Q: What surface of the target does this antibody Fv cover?

A: A patch of loops and neighbouring strands on methylamine utilization protein from a Candidatus Rokubacteria bacterium. The structures and all effects on binding are computed, not measured.

Q: The target sequence is: MTERIARLAALVPFGLLGLLQPAAAQDCKTTHEVEITFQGARGFKPRELHVRVGDCVRWVNETHIEHSAVAVDRSFHTGTLMPGSANVIKFDTPGDVPYTCGPHPPMVGKIVVEP

The starting Fv, numbered sequentially along each chain, is: VH: EVQLVQSGAEVKKPGASVKVSCKASGYNFLHYPLYWVRQAPGQGLEWIGEIMPVEDKTNFNEKFKSRATLTVDTSTSTAYLELSSLRSEDTAVYYCARSNGPMYWGQGTLVTVSS VL: DIQMTQSPSSLSASVGDRVTITCKASQNIYSFLAWFQQKPGKAPKGLIRSASSLLSGVPSRFSGSGSGTDFTLTISSLQPEDFATYYCQQSLATVTTFGQGTKVEIK

This is the structural model for those sequences.
Amino acid sequence: MTERIARLAALVPFGLLGLLQPAAAQDCKTTHEVEITFQGARGFKPRELHVRVGDCVRWVNETHIEHSAVAVDRSFHTGTLMPGSANVIKFDTPGDVPYTCGPHPPMVGKIVVEP
Amino acid sequence: EVQLVQSGAEVKKPGASVKVSCKASGYNFLHYPLYWVRQAPGQGLEWIGEIMPVEDKTNFNEKFKSRATLTVDTSTSTAYLELSSLRSEDTAVYYCARSNGPMYWGQGTLVTVSS
Amino acid sequence: DIQMTQSPSSLSASVGDRVTITCKASQNIYSFLAWFQQKPGKAPKGLIRSASSLLSGVPSRFSGSGSGTDFTLTISSLQPEDFATYYCQQSLATVTTFGQGTKVEIK
Repeated sequence: MTERIARLAALVPFGLLGLLQPAAAQDCKTTHEVEITFQGARGFKPRELHVRVGDCVRWVNETHIEHSAVAVDRSFHTGTLMPGSANVIKFDTPGDVPYTCGPHPPMVGKIVVEP
Repeated sequence: EVQLVQSGAEVKKPGASVKVSCKASGYNFLHYPLYWVRQAPGQGLEWIGEIMPVEDKTNFNEKFKSRATLTVDTSTSTAYLELSSLRSEDTAVYYCARSNGPMYWGQGTLVTVSS
Repeated sequence: DIQMTQSPSSLSASVGDRVTITCKASQNIYSFLAWFQQKPGKAPKGLIRSASSLLSGVPSRFSGSGSGTDFTLTISSLQPEDFATYYCQQSLATVTTFGQGTKVEIK
């Protein structure tokens, strides 16, 4: 009987809410996507994305190699996106935010953050 | 809400070191680079350097490169500035801020260097 | 390094005046320019990002303009709470630099 309780407790998934990074709560008003489709200059789709303050952008790596999205002004960095992985950035500050792929500098995009 | 909370004021003698902390909350610490700025009494703002927590990568103003160390503890979402070989002209208020996201500054930490 | 030069270094003005502060970069920084306000004993407060994008909660009497090397912060009708020091900052280069500041004082 105690063994079933212990096993059920061990089966509580951390994965549901629980990426184990409790460091930040990110409340996104809307989450937009940018797909990374290849390592060429037009590899970010869409290349220019308009969002509003409080929205988030999710970069999804649809390729078989590493990518990232790094603001030219260094206001954000997705970190390395392994094949099939994604990361989310919240945009709280108005303005144009050009970015590049770290491993592949000719890959460029822009987030336009509107009030 | 995004907050950057800094450690308290420090008094140091010439030749000592100081370590100032900046605890971040309300956002995903890994994806937003932080920079450090100081302001001597009656003077303007002087950029010291920045750290990208997701890569643990730093960039420095050349003036400080030999004496400044920037680190992070991602488990506590805390950034640190350590400045060694202190001189009286290092007396200043030291600020942390999210790099080039001008809405988010720490409250400042006064470091006084006196003989 | 990219040098940022503000003009004037200080000015005296009355409530209701139109105030203009300029910032000149030593090379093309496109629109990678922010403006900050700082009151004595306080951390800097952001006003404008990307040369002209007004931050949330900043009064509409503040505006920014310019691109390339020449930038302007304008306060259309100065209010008592606007007496402060103003800084520009470029964010194009890896080494970030600030202007020397412009102190706006009550006349």

In which direction do heavy-chain Tyr32Phe and light-chain Arg49Glu and Ser91Arg together push predicted binding?

A: Sharply downward, with no reliable binding orientation. Light-chain Arg49 originally forms a salt bridge with target Asp73 and hydrogen-bonds to target Ser75 and Thr93. Glutamate plausibly repels that aspartate, though any of the mutations could contribute.

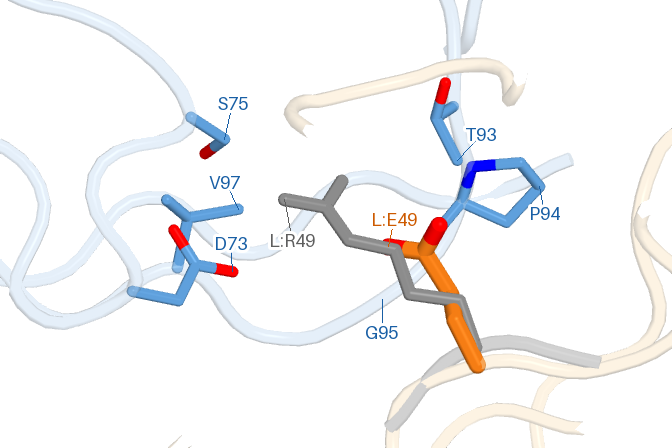
Light-chain Arg49Glu, laid onto the starting pose near target Asp73, Ser75 and Thr93, with the old side chain gray, the new orange and target residues blue. Dashes in these pictures mark polar contacts in a single prediction; the description keeps to bonds found in a majority of the models.

Q: Up, down or flat: how does heavy-chain Asn100Asp affect modelled binding?

A: Down. Asparagine hydrogen-bonds to the backbone of target Asp73. Aspartate lacks that donor and brings a like charge, which may explain its shift to target Ser75 and Thr93. Heavy-chain Tyr104 also loses its hydrogen bond to target Asp92.

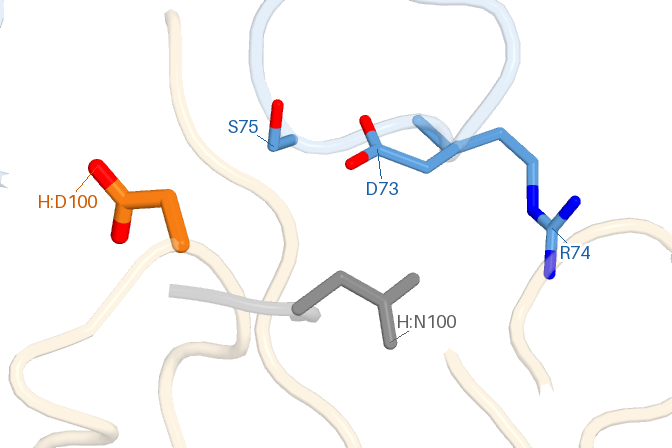
Heavy-chain Asn100Asp near target Asp73, Arg74 and Ser75.

Q: Judge heavy-chain Tyr104Ile with light-chain Ser50His and Thr94Ile: does predicted binding drop?

A: Yes, it drops. Heavy-chain Ile104 loses tyrosine's hold on target Asp92, and light-chain His50 rests against target Asp96 without serine's hydrogen bond. Light-chain position 94 still bonds to target Arg74 through its backbone. The lost bonds are plausible causes, but neither is isolated.

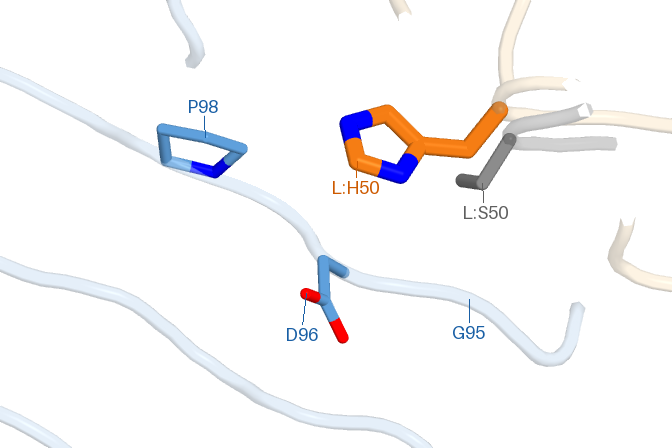
Light-chain Ser50His near target Gly95, Asp96 and Pro98.

Q: Rate heavy-chain Tyr27Trp, Gly101Arg and Tyr104Phe as positive, negative or null for expected affinity.

A: Strongly negative, most likely, and the complex becomes uncertain. Phenylalanine lacks the hydroxyl for bonding to target Asp92, and arginine may crowd target Thr93, which glycine only grazes. Neither explanation can be confirmed.

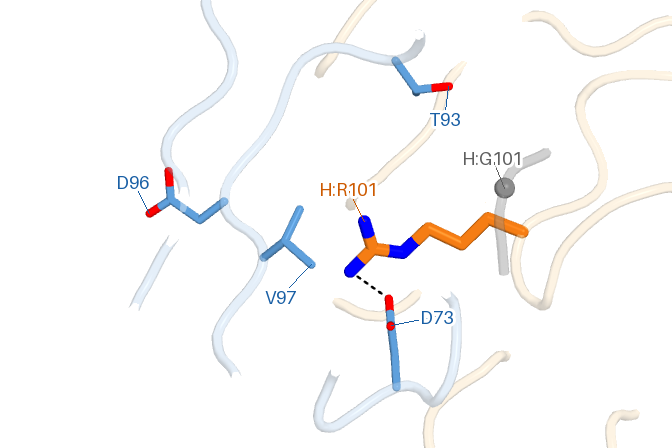
Heavy-chain Gly101Arg near target Asp73, Thr93 and Asp96.

Q: Is heavy-chain Tyr27Pro, Leu30Ile and Pro33Arg a predicted gain, loss or neutral change?

A: About neutral, so the starting design stays. Heavy-chain Pro27 gains packing against target Ala25 and Gln26, while Ile30 makes no lasting contact. Heavy-chain Arg33 adds a backbone bond to target Ser75 but puts positive charge beside target Arg74. These effects may cancel.

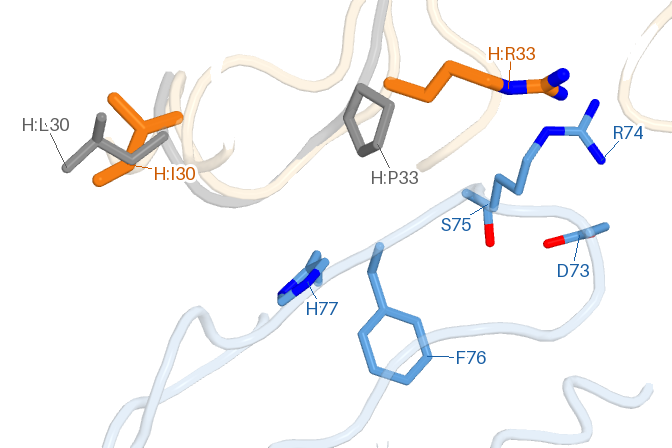
Heavy-chain Pro33Arg and Leu30Ile near target Arg74, Ser75 and His77.

Q: Which way do heavy-chain Gly26Leu and Tyr27Val with light-chain Phe32Tyr push computed binding?

A: Far downward, leaving no dependable pose. Light-chain Phe32 originally lies against target Val72, Asp73 and Pro98, where an added hydroxyl may fit poorly. The original heavy-chain residues only brush the target, but replacing them could reshape their loop.

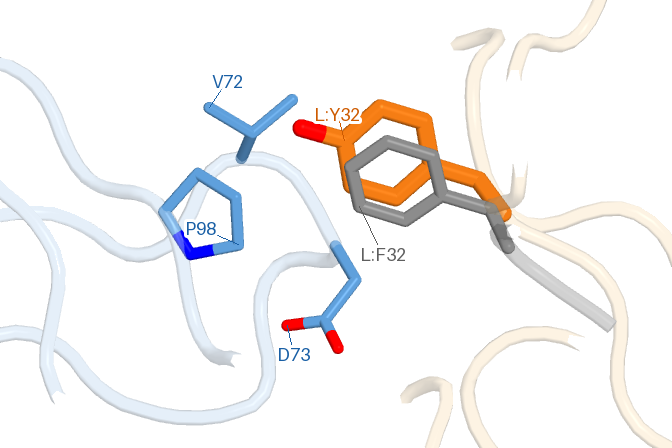
Light-chain Phe32Tyr near target Val72, Asp73 and Pro98.

Q: Up, down or flat: what is predicted for heavy-chain Asn28Thr?

A: Up, making this the best design so far. Asparagine hardly reaches target Ala24, whereas threonine hydrogen-bonds to target Gln26. Heavy-chain Met103 also settles against target Thr93. The small hydroxyl side chain seems to suit this edge of the interface.

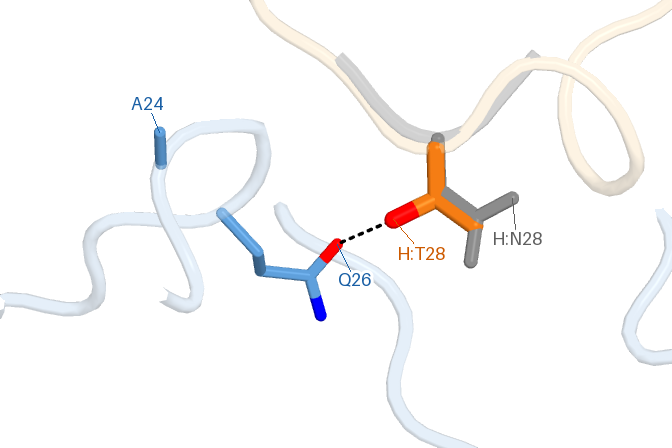
Heavy-chain Asn28Thr near target Ala24 and Gln26.

Q: With that mutation kept, does heavy-chain Ser99Ala make predicted binding drop?

A: Yes, steeply. Both residues only skim target Arg74 and Ser75. Light-chain Thr96 loses its hydrogen bond to that arginine, but the contacts do not readily explain so large a fall.

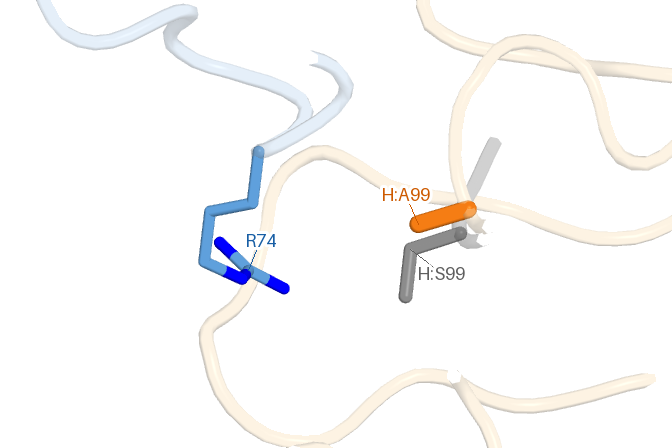
Heavy-chain Ser99Ala near target Arg74.

Q: Rate heavy-chain Leu30Asn, Ser99Tyr and Tyr104Arg for expected affinity.

A: Strongly negative, most likely. Heavy-chain Tyr99 gains a hydrogen bond to target Arg74, but heavy-chain Arg104 lets go of target Asp92, and heavy-chain Asn100 loses target Asp73. The bulky tyrosine may rearrange the loop, though its effect is not isolated.

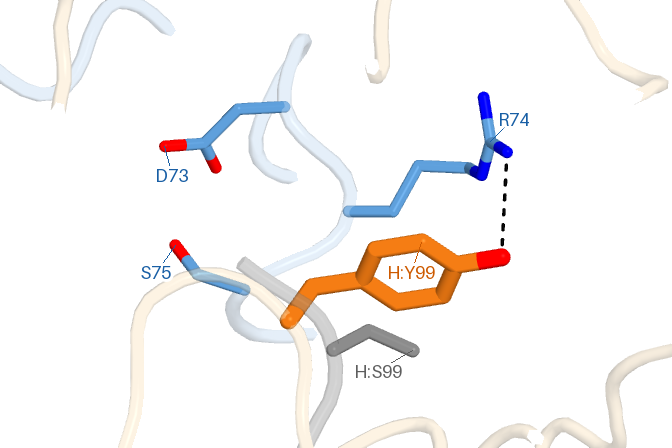
Heavy-chain Ser99Tyr near target Asp73, Arg74 and Ser75.

Q: Label heavy-chain Tyr32Phe, Pro33Gly and Ser99Ala as gain, loss or neutral for modelled binding.

A: Gain, and all three carry forward. Heavy-chain Phe32 trades a hydrogen bond to target Lys90 for packing against target Phe76. Glycine, which has the backbone NH that proline lacks, bonds to the backbone of target Ser75. Heavy-chain Arg98 gains a salt bridge to target Asp92. No single mutation earns the credit, and the alanine, harmful alone, appears tolerable in this company.

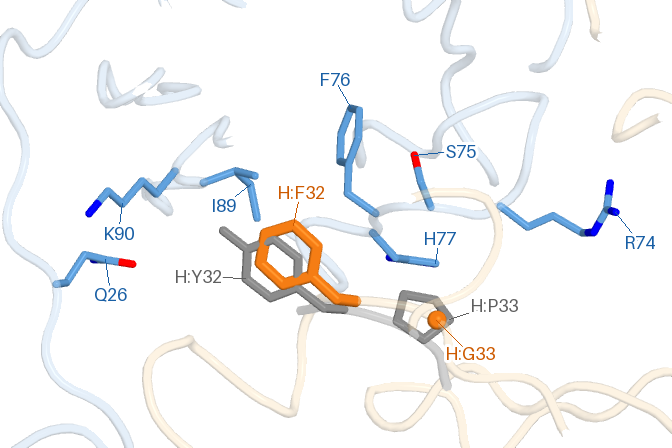
Heavy-chain Tyr32Phe and Pro33Gly near target Ser75, Phe76, Ile89 and Lys90.

Q: In which direction does light-chain Ser53Gly push predicted binding?

A: Sharply downward. Serine rests against target Pro94, and glycine loses that contact. Extra backbone flexibility may add to the cost.

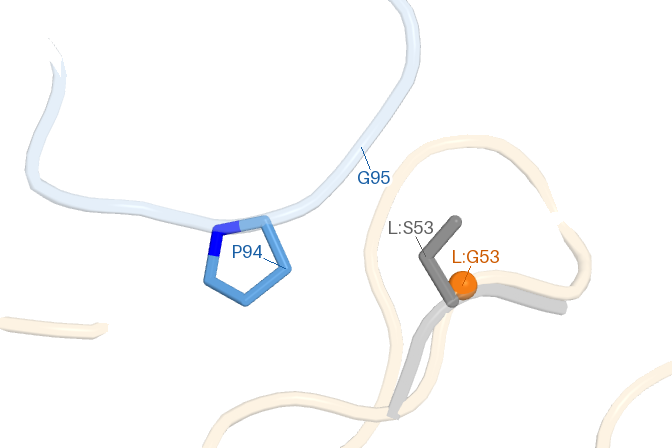
Light-chain Ser53Gly near target Pro94 and Gly95.

Q: Up, down or flat: how does light-chain Ser50Thr affect computed binding?

A: Down. Serine's hydrogen bond to the backbone of target Asp96 disappears, and light-chain Phe32 loses target Pro98. Threonine keeps a hydroxyl, but its extra methyl may prevent the same close approach.

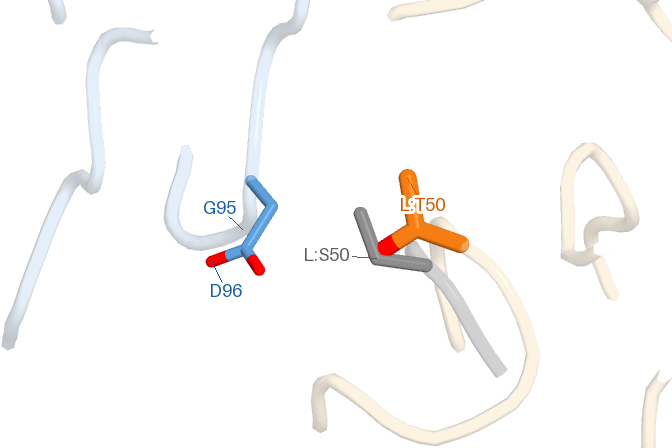
Light-chain Ser50Thr near target Gly95 and Asp96.

Q: Judge heavy-chain Met52Ser with light-chain Ser91Gly and Thr96Leu: does predicted binding drop?

A: Yes, by a lot. Serine cannot reproduce methionine's packing against target Phe76 and His77, and both light-chain positions lose hydrogen bonds to target Arg74. A new backbone bond from light-chain Thr94 to that arginine apparently cannot compensate.

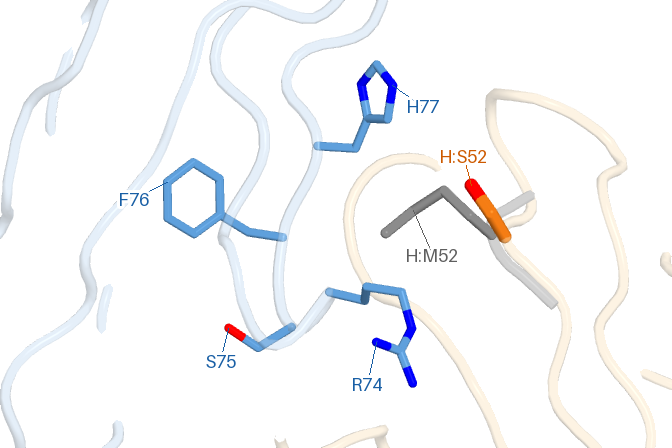
Heavy-chain Met52Ser near target Arg74, Phe76 and His77.

Q: Rate heavy-chain His31Asn, Phe32Tyr and Val54Ile for expected affinity.

A: Positive, most likely, and this becomes the best design so far. Asparagine keeps histidine's bonds to the backbone of target His77 but loses those to target Thr78 and Asn87. Tyrosine regains its bond to target Lys90 while still touching target Phe76. Isoleucine covers target His77 and Gly79 just as valine does, and heavy-chain Met52 regains target Arg74. The restored hydroxyl may help, but the gain belongs to the combination.

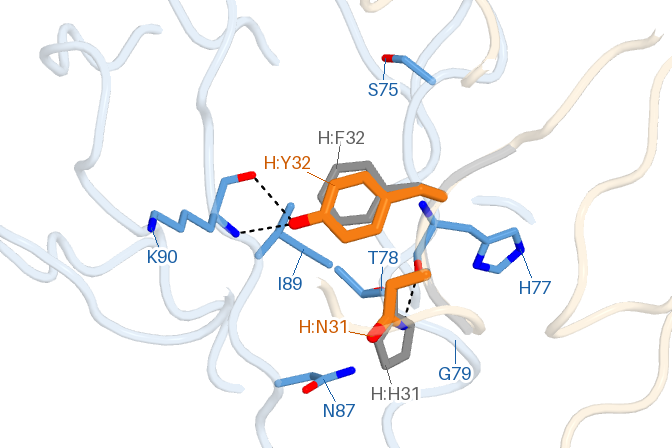
Heavy-chain His31Asn and Phe32Tyr near target His77, Ile89 and Lys90.

Q: Label light-chain Phe32Trp as a predicted gain, loss or neutral change.

A: A large loss. Tryptophan keeps contact with target Val72 and Pro98 but not Asp73. Light-chain Arg49 and Ser91 lose hydrogen bonds to target Ser75 and Arg74 respectively, suggesting that the larger ring disturbs its neighbours.

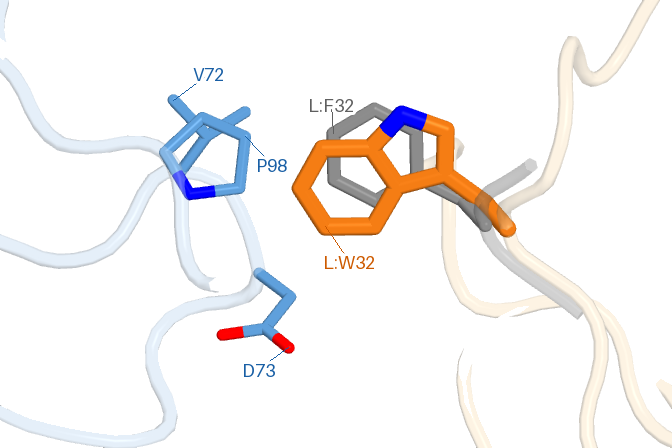
Light-chain Phe32Trp near target Val72, Asp73 and Pro98.

Q: Which way does heavy-chain Gly101His push modelled binding?

A: Downward. Glycine only grazes target Thr93, while histidine presses against target Ser75. Heavy-chain Gly33 loses its backbone bond to that serine and switches to target Arg74, so added bulk seems to shift the fit.

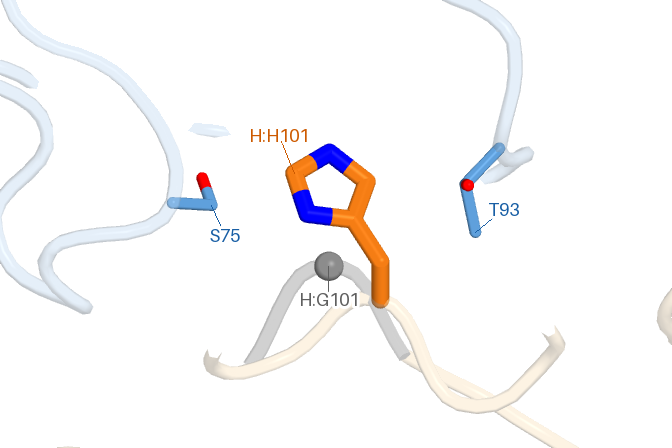
Heavy-chain Gly101His near target Ser75 and Thr93.

Q: Up, down or flat: what is predicted for heavy-chain Asn100Gln?

A: Down. Glutamine still touches target Asp73 but misses the bond to its backbone, and heavy-chain Gly33 loses its bond to target Ser75. Together with the aspartate variant, this suggests that both the amide and its reach matter.

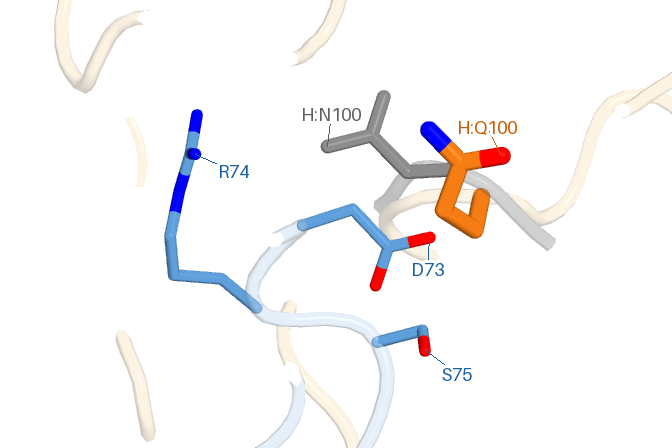
Heavy-chain Asn100Gln near target Asp73, Arg74 and Ser75.

Q: Which design is best overall?

A: The one with heavy-chain Asn28Thr, His31Asn, Pro33Gly, Val54Ile and Ser99Ala and an unchanged light chain. It is predicted to bind far better than the start, and its sequence is: VH: EVQLVQSGAEVKKPGASVKVSCKASGYTFLNYGLYWVRQAPGQGLEWIGEIMPIEDKTNFNEKFKSRATLTVDTSTSTAYLELSSLRSEDTAVYYCARANGPMYWGQGTLVTVSS VL: DIQMTQSPSSLSASVGDRVTITCKASQNIYSFLAWFQQKPGKAPKGLIRSASSLLSGVPSRFSGSGSGTDFTLTISSLQPEDFATYYCQQSLATVTTFGQGTKVEIK

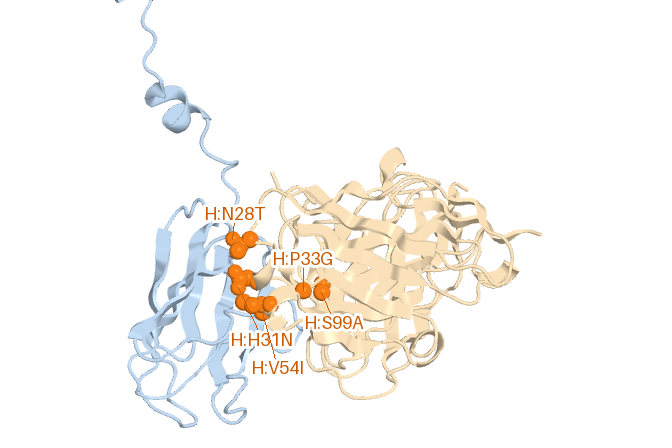
The final complex, with the target pale blue, the binder pale orange and side chains that differ from the start as orange spheres.

Q: What does this target want from a binder?

A: The predictions favor a close fit around the target loop from Asp73 to His77. Light-chain Arg49 and heavy-chain Glu50 supply opposite charges for target Asp73 and Arg74, and light-chain Thr96 and nearby backbone also bond to that arginine. Heavy-chain Asn31, Gly33 and Asn100 hydrogen-bond to the loop's backbone, while hydrophobic heavy-chain Met52 and Ile54 cover it.

Around this core, they favor tyrosines at heavy-chain 32 and 104, threonine at heavy-chain 28, phenylalanine at light-chain 32, and serines at light-chain 50 and 53. They disfavor extra bulk at heavy-chain 101 or light-chain 32 and 50, an acid or longer amide at heavy-chain 100, and glycine at light-chain 53. Alanine at heavy-chain 99 fares well only alongside other mutations.